# Mutating a nanobody against a Panacea domain protein

The target is an antitoxin SocA-like Panacea domain-containing protein from Bacillaceae, and the binder is a 118-residue nanobody. Every structure and every change in binding here is predicted, not measured.

Target sequence: MSGKITGADYLLLLFYLKGKSSEKAEPIEGRTRITKMMFIFNKEIFKKLKLNEFSFEEDLPSFEAYHYGPFSSDVHEQLDLFTNIELLKEETRKFGKVNEWDYDNDLKSLEDMEDNIQEDNNDLLEDNGMTVSVYSLTPMGIEYVENEIIPQLPNQENLIPFLEQFKKQINTTDLNSLLSYVYNKYPEYASKSKIKGKVK

Starting nanobody: QVQLQESGGGLVQAGGSLRLSCAASAAILSNYDWGWYRQAPGKERAAAAAAFPNGNTTAADSVKGRFTISRDNAKNTVYLQMNSLKPEDTAVYYCAAIQRSRIMIAYWGQGTQVTVSS

A model of the two together, with the target as the first chain:
């Protein structure tokens, strides 16, 4: 096995697949949703589909506990890069009160976690009219997935339908329910605010 | 760390041609993607063309049929052949090499000016 498919490739593949619609390249709304999607992919899907036979686990994005669940600077950097090189396009949409801003408006780094309980983010929750970023593949991104990723996928007859069902679940589940699922199943990522004595 | 240097820009009449080169300071692995991007005055940077490791290429609709990207792995160089140039092609052109890793990492050149006079 060559280990040629990376975590970045799986993210682009998930953007390429069908979801709740019958058409390929269905958009995904919000960095928070995308981050939780990739977290669940790493924790559940990667192992269930035995993707370690085709990919190195160290090539997957890394996650760490943060104030409100798993966080990954890798995923955020991937989204920024994909937008900058035009594999993805980003559209901004206005929502009322949405939980998506929890990650986009966070203080960003592990260094902020040392005093995390003293700062109340209620002001951010009270800011009605928050926006969310909607990401979708560009024509160049679609060509990249079709030419560089799809030909390397083994067992596509089983792999693709499974991943399409996974994407459908991600895009049809409201964000609060998705966060609740992650917190209940992976409480260690919700409890890292109790990391006492760690030196940065 | 890879450093990229573009060359071949300049002033050209509408309808003319230019060939841009982008040379890397170190060997680029054959699994890198290459791209050419451009930024016109007052506009956001936009993709113009890309070359993939398997030899496939793509170009933005606005330049398809006029711009051709190619790579020479032995010389660590990627080219952009620009034909039938139009004044709206005036921009700073940047090359990028994209390293595949846990996340994709892009190395960018410093840019070369292309000016197309009418």
């Amino acid at each position: 096995m060559s280990g040629k498919i990376t975590g970045a490739d799986y993210l682009l593949l998930l953007f390429y697949l069908k979801g709740k619609s019958s058409e390929k390249a269905e958009p995904i709304e919000g960095r928070t949703r995308i981050t939780k999607m990739m977290f669940i992919f790493n924790k559940e899907i990667f192992k269930k589909l035995k993707l370690n036979e085709f990919s190195f686990e160290e090539d997957l994005p890394s996650f760490e506990a943060y104030h409100y669940g798993p966080f990954s600077s890798d995923v955020h950097e991937q989204l920024d890069l994909f937008t900058n090189i035009e594999l993805l396009k980003e559209e901004t949409r206005k929502f009322g009160k949405v939980n998506e801003w929890d990650y986009d408006n966070d203080l960003k780094s592990l260094e902020d976690m040392e005093d995390n309980i003293q700062e109340d983010n209620n002001d951010l929750l009270e800011d009605n009219g928050m926006t969310v970023s909607v990401y979708s593949l560009t024509p160049m991104g679609i060509e990249y997935v079709e030419n560089e990723i799809i030909p390397q996928l083994p067992n596509q007859e089983n792999l693709i339908p499974f991943l399409e069902q996974f994407k459908k679940q991600i895009n049809t589940t409201d964000l609060n329910s998705l966060l609740s699922y992650v917190y209940n199943k992976y409480p260690e990522y919700a409890s890292k605010s109790k990391i006492k004595g760690k030196v940065k | 760390q890879v450093q990229l240097q573009e060359s071949g820009g300049g002033l050209v009449q509408a309808g003319g041609s230019l060939r841009l080169s982008c040379a890397a300071s170190a060997a680029i692995l054959s699994n890198y993607d290459w791209g050419w991007y451009r930024q016109a005055p007052g506009k956001e940077r936009a993709a113009a063309a890309a070359a993939f490791p398997n030899g496939n290429t793509t170009a933005a609709d606005s330049v398809k049929g006029r711009f051709t990207i190619s790579r020479d792995n032995a010389k660590n160089t990627v080219y952009l052949q620009m034909n039938s140039l139009k004044p709206e092609d005036t921009a700073v052109y940047y090359c990028a090499a994209i390293q595949r890793s846990r996340i994709m990492i892009a190395y960018w050149g410093q840019g070369t000016q292309v000016t197309v006079s009418s």

Numbering runs sequentially along each chain rather than following an antibody scheme.

The starting design sits against a largely helical, acidic surface. In CDR2, F52 rests on the target's Y144 and E148. In CDR3, R100 and R102 form salt bridges with the target's D9 and D74, while M104 lies against A8, L81, F82 and Y144. Framework residues Y37, A47 and W108 meet the target around I85 and E86.

Each mutant is compared with the parent sequence, meaning the best design so far.

## 1. A50V and P53D

Is the A50V, P53D mutant expected to keep, gain or lose binding?

Result: It is likely to lose a great deal. In the parent's CDR2, A50 only grazes the target's M140, and P53 its E148. The mutant cannot be placed reliably on the target. An aspartate near E148 could be repelled, and removing proline could loosen the loop, but neither mutation is tested alone.

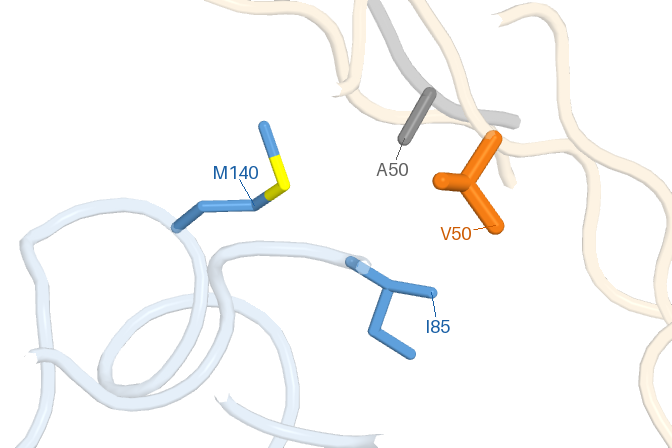
A50V near the target's I85 and M140, with the old side chain gray, the new one orange and target residues blue. The close-ups each come from a single predicted structure, whose polar contacts are dashed; only those that persist from model to model count as bonds in the text.

## 2. R102P

Would the nanobody bind better or worse after R102P?

Result: Worse, the prediction says. R102 lies along the target's D59 and L60 and pairs with D74, whereas proline just brushes D59. The neighbours suffer too: S101 loses its backbone hydrogen bond to the target's T6, and I103 leaves D74 and Q78. Proline probably both removes a useful charge and distorts CDR3.

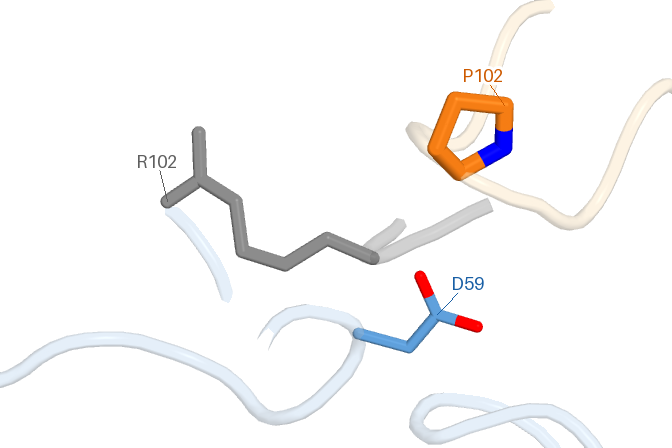
R102P beside the target's D59, with the old binder laid onto the new pose.

## 3. N54S

Is N54S likely to strengthen binding?

Result: Yes, likely. N54 in CDR2 hydrogen-bonds to the target's E148 and the backbone of N147. Serine keeps only the E148 bond, but the binder's N56 now bonds to that glutamate too. The shorter side chain may let the loop settle around the carboxylate. N54S enters the parent sequence.

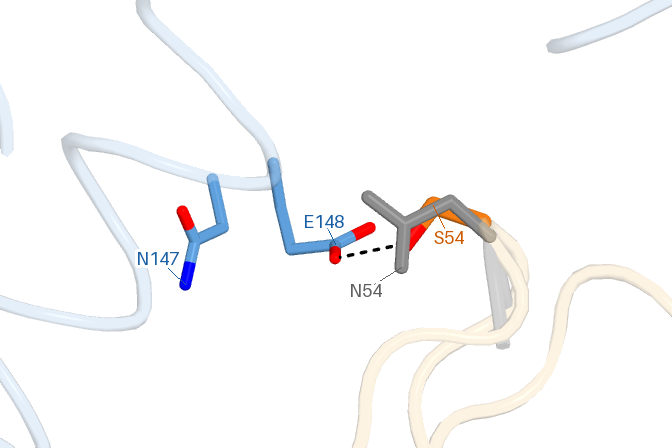
N54S with the target's N147 and E148.

## 4. F52M

Is binding lost with F52M?

Result: Yes, predicted binding declines sharply. F52 lays its ring against the target's Y144 and E148, and with methionine no dependable arrangement of the complex emerges. A flexible chain may be a poor substitute for a flat, rigid ring, even though both are hydrophobic.

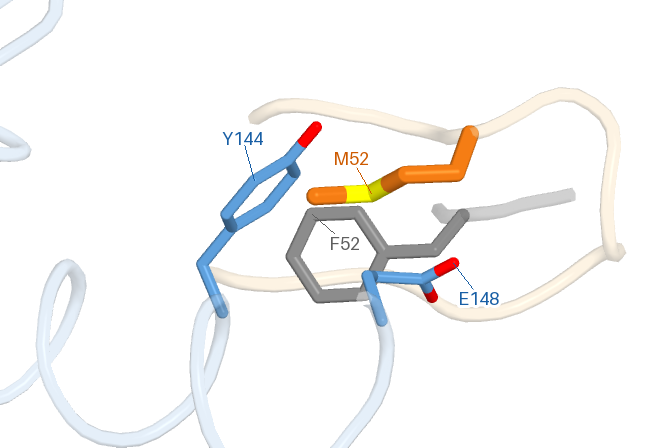
F52M with the target's Y144 and E148.

## 5. F52Q

Would the F52Q mutant be a stronger or a weaker candidate?

Result: Weaker, as modelled. Glutamine still touches the target's Y144 and E148, and the binder's N56 gains contact with N147. However, T58 trades its hold on the target's M140 and its hydrogen bond to E143 for simple contact with E143, and I103 leaves D74. An amide seems to support this patch less well than a ring.

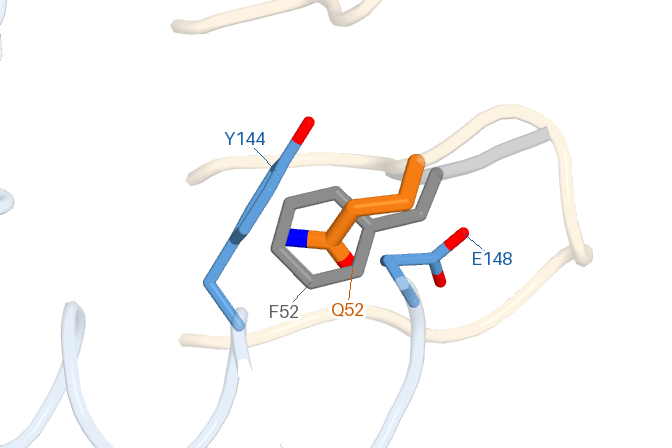
F52Q with the target's Y144 and E148.

## 6. S54F

Should we expect S54F to keep, gain or lose binding?

Result: A large loss is predicted. Phenylalanine reaches the target's K4 and leans on E148, but cannot replace serine's hydrogen bond to that glutamate. Covering a carboxylate without giving it a partner is generally costly, which may explain the drop.

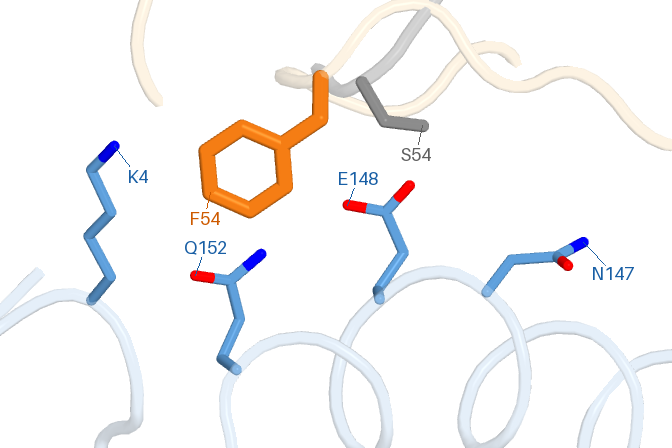
S54F among the target's K4, N147, E148 and Q152.

## 7. F52G and R100N

Would binding be better or worse after F52G and R100N together?

Result: Much worse, by prediction. Glycine gives up the packing on the target's Y144 and hardly reaches E148. In CDR3, R100's salt bridge to D9 and hydrogen bond to Y144 give way to asparagine's hydrogen bonds with T6 and D9. The binder's T58 also releases M140 and E143, and R102 leaves L60. The missing ring is a plausible cause, but this pair cannot isolate it.

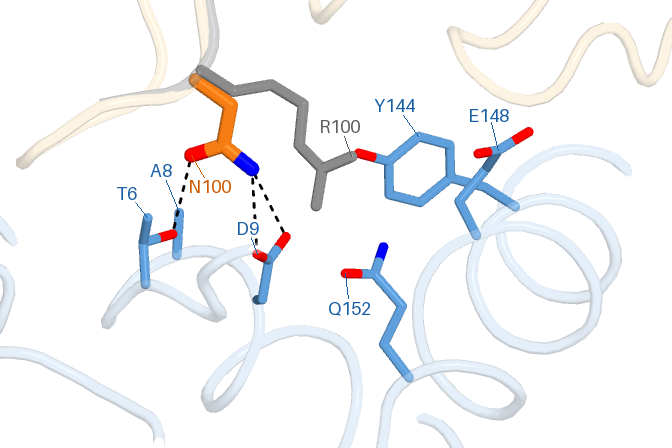
R100N among the target's T6, A8, D9, Y144, E148 and Q152.

## 8. R100I

Is R100I likely to strengthen binding?

Result: No, it is probably neutral. Isoleucine drops arginine's bonds to the target's D9 and Y144 and nestles against I85, L87 and Y144. The nanobody shifts: its D33 loses a hydrogen bond to Y144, and R102 swaps packing on D59 and L60 for a salt bridge to D59. New hydrophobic contact may offset the lost polar bonds. The parent keeps R100.

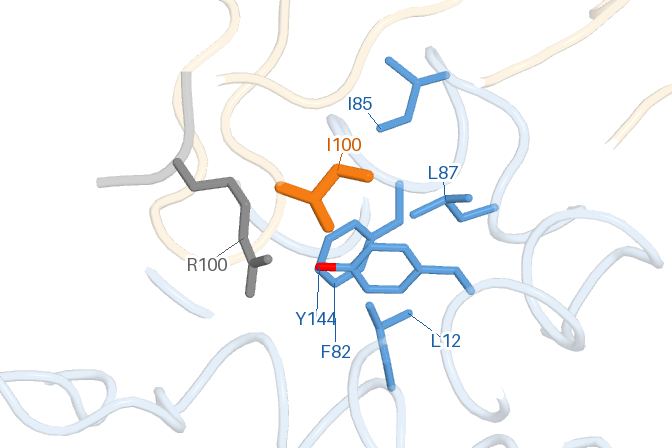
R100I near the target's L12, F82, I85, L87 and Y144, with the old binder laid onto the new pose.

## 9. R102D

Is binding lost with R102D?

Result: Yes, computed binding declines. Arginine's salt bridge to the target's D74, backbone hydrogen bond to Q78 and contact with L60 all go, and aspartate puts a negative charge beside D59. The binder's M104 also leaves Y144. Taken with R102P, this suggests that the acidic patch wants a long, positive side chain.

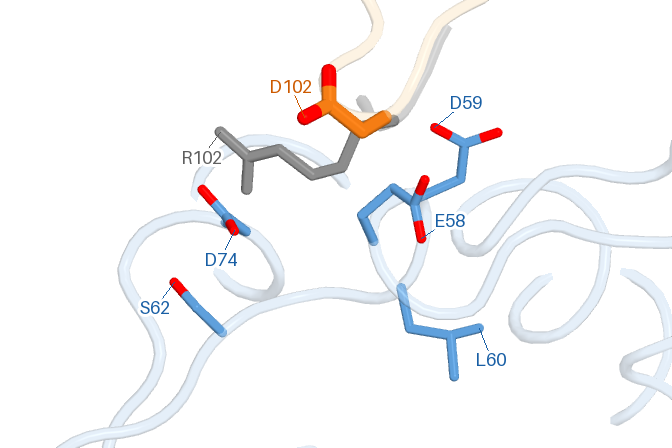
R102D among the target's E58, D59, L60, S62 and D74.

## 10. S101G and M104P

Do S101G and M104P make a stronger or a weaker candidate?

Result: Stronger, the modelling suggests. Glycine keeps serine's backbone hydrogen bond to the target's T6. Proline keeps methionine's contacts with A8, L81 and F82, though not Y144. Elsewhere, the binder's R45 bonds to N84, N56 meets N147 and R102 reaches P61, while D33 loses its bond to Y144. A flexible glycine and a rigid proline may together shape CDR3 to fit, though neither can take sole credit. Both join the parent sequence.

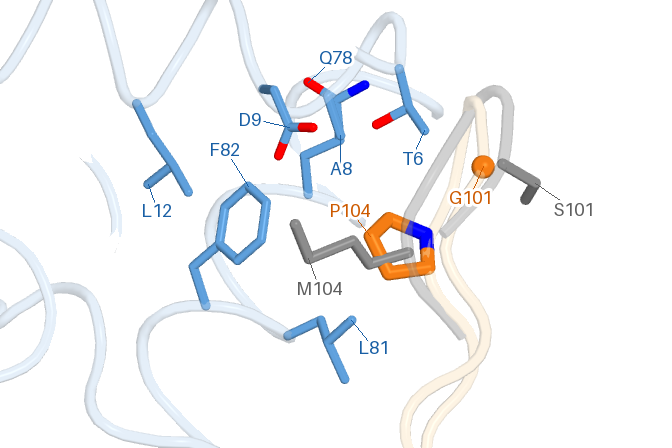
M104P and S101G with the target's T6, A8, D9, L12, Q78, L81 and F82.

## 11. F52M and I98L

Is the F52M, I98L mutant expected to keep, gain or lose binding?

Result: It is likely to lose heavily. Methionine still touches the target's Y144 and E148, and leucine in CDR3 still touches I85. The binder's D33 gains contact with Y144 as R100 stops packing there, but also comes near the like-charged E148. F52M alone fared very poorly on an earlier parent, so it is the likelier cause.

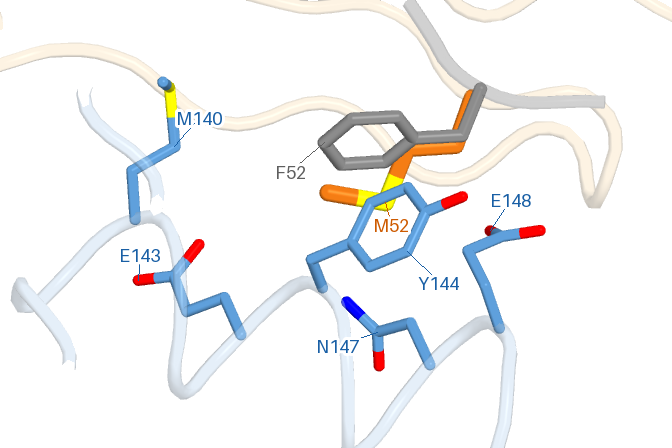
F52M with the target's M140, E143, Y144, N147 and E148.

## 12. R100Y and G101N

Would the nanobody bind better or worse after R100Y and G101N?

Result: Worse, apparently, in the prediction. Tyrosine lies against the target's F82 and Y144 but lacks arginine's hydrogen bond to Y144. Asparagine loses glycine's backbone bond to T6, only skimming T6 and A8. The binder's P104 gains contact with Q78. The lost hydrogen bonds may matter, but the two mutations cannot be separated.

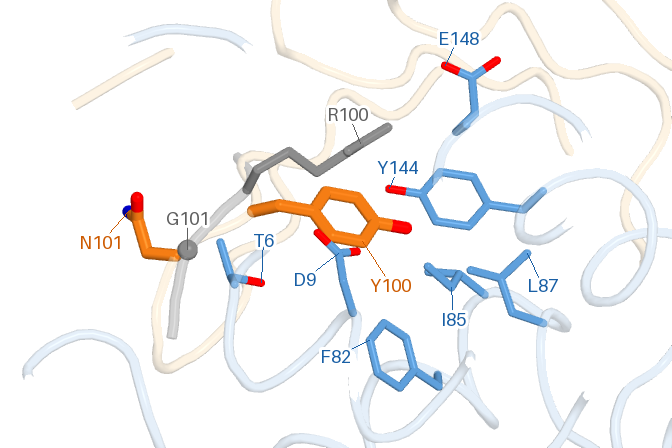
R100Y and G101N with the target's T6, D9, F82, I85, L87, Y144 and E148.

## 13. I105V

Is I105V likely to strengthen binding?

Result: No, the predicted effect is neutral. Neither residue at this CDR3 position makes lasting contact with the target, so trimming one carbon presumably costs and gains little. The parent keeps I105.

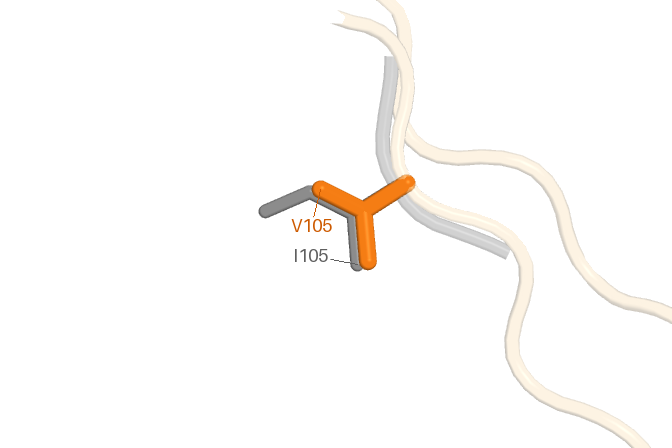
I105V, with no target residue close enough to be drawn.

## 14. R100S

Is binding lost with R100S?

Result: No, it is predicted to be preserved. Arginine packs against and hydrogen-bonds to the target's Y144, while serine has no consistent partner. With R100I also neutral, arginine's contacts seem to add little overall. The parent is unchanged.

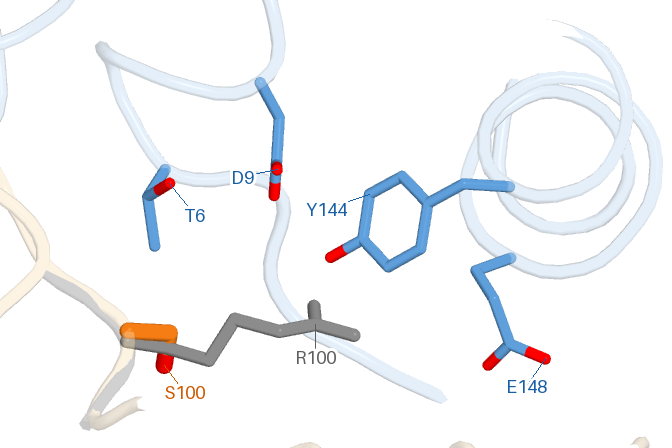
R100S near the target's T6, D9, Y144 and E148.

## 15. F52I

Would F52I give a stronger or a weaker candidate?

Result: Weaker, as computed. Isoleucine retains contact with the target's Y144 and E148. The binder's D33 gains a hydrogen bond to Y144 and T58 packs against E143, while R100 stops packing on Y144. These exchanges do not clearly explain the loss; a branched chain may fit less well than a flat ring.

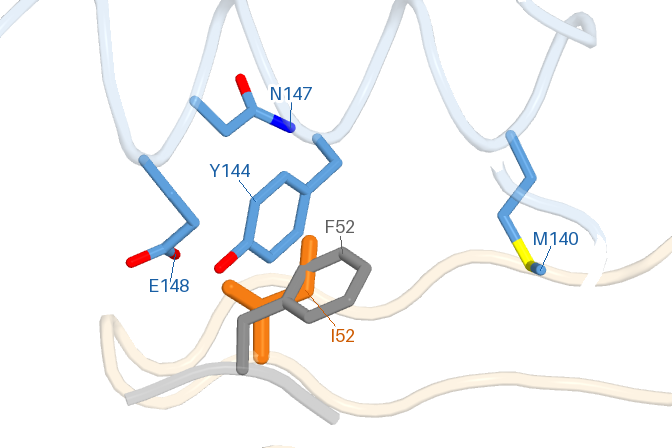
F52I with the target's M140, Y144, N147 and E148.

## 16. A50W

Should we expect A50W to keep, gain or lose binding?

Result: It is likely to keep it. Alanine scarcely reaches the target's M140, whereas tryptophan presses against both M140 and I85. But the binder's A47 stops packing on E86, and T58 on M140, so the added bulk may merely replace its neighbours' contacts. The parent keeps A50.

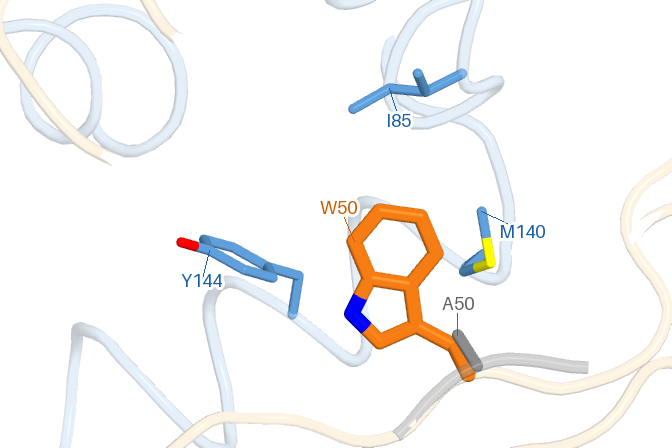
A50W with the target's I85, M140 and Y144.

## 17. F52L

Would binding be better or worse after F52L?

Result: Worse, according to the prediction. Leucine touches the same target residues as phenylalanine, Y144 and E148, and the binder's D33 gains contact with Y144 as R100 stops packing there. As with methionine and isoleucine, hydrophobicity alone seems insufficient.

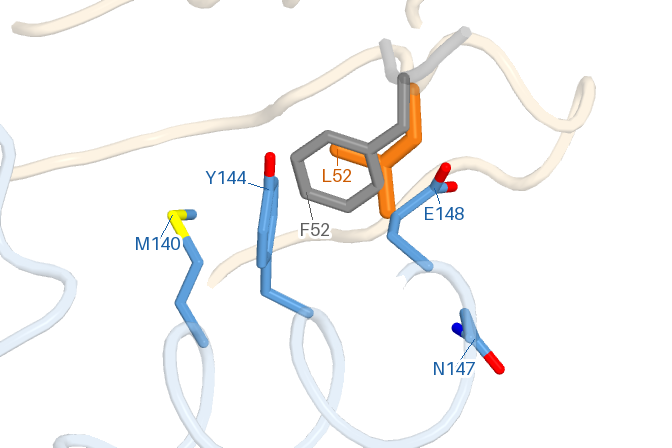
F52L with the target's M140, Y144, N147 and E148.

## 18. F52W

Is F52W likely to strengthen binding?

Result: Yes, likely. Tryptophan keeps the target's Y144 and E148 and extends over M140, E143 and N147. The binder's D33 also packs against and hydrogen-bonds to Y144, but it does that in the weaker F52L too. The broader aromatic face is therefore the more plausible reason. F52W is carried forward.

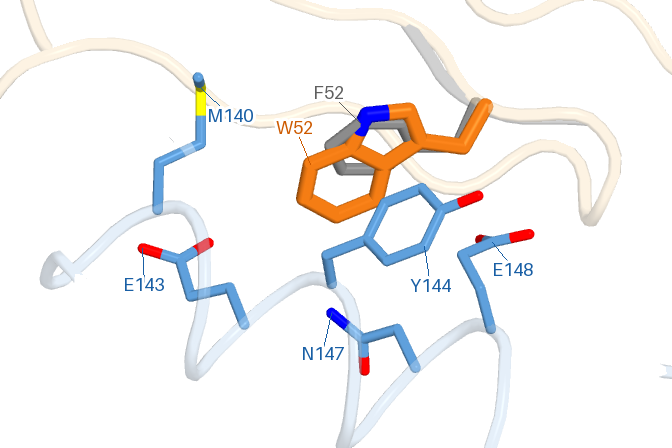
F52W with the target's M140, E143, Y144, N147 and E148.

## The final design

The best design combines F52W, N54S, S101G and M104P. It is predicted to bind far better than the start, with a confidently modelled interface.

Final nanobody: QVQLQESGGGLVQAGGSLRLSCAASAAILSNYDWGWYRQAPGKERAAAAAAWPSGNTTAADSVKGRFTISRDNAKNTVYLQMNSLKPEDTAVYYCAAIQRGRIPIAYWGQGTQVTVSS

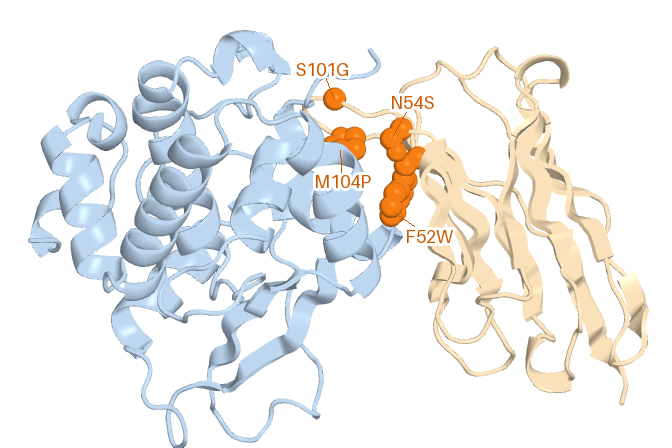
The whole final complex, with the target pale blue, the binder pale orange and side chains that differ from the start as orange spheres.

## What does this target want?

In CDR2, the predictions favor a broad aromatic ring at position 52, against the target's helix from M140 to E148. Tryptophan does best, then phenylalanine, while aliphatic and amide side chains fall short. At 54 they favor a small hydrogen-bond donor for the target's E148 over a bulky hydrophobic group.

In CDR3, they favor arginine at 102, facing the target's D59 and D74; proline and aspartate are best avoided there. Glycine at 101 and proline at 104 are favored as a pair, with the backbone hydrogen-bonding to the target near T6 and A8 and the proline resting on A8, L81 and F82.

The binder's Y37, A47 and I98 hold the target's I85 and E86 in both the starting and final models, though none is mutated alone. Positions 50, 100 and 105 tolerate the single mutations tried without predicted gain, so an added contact helps little if it only replaces another.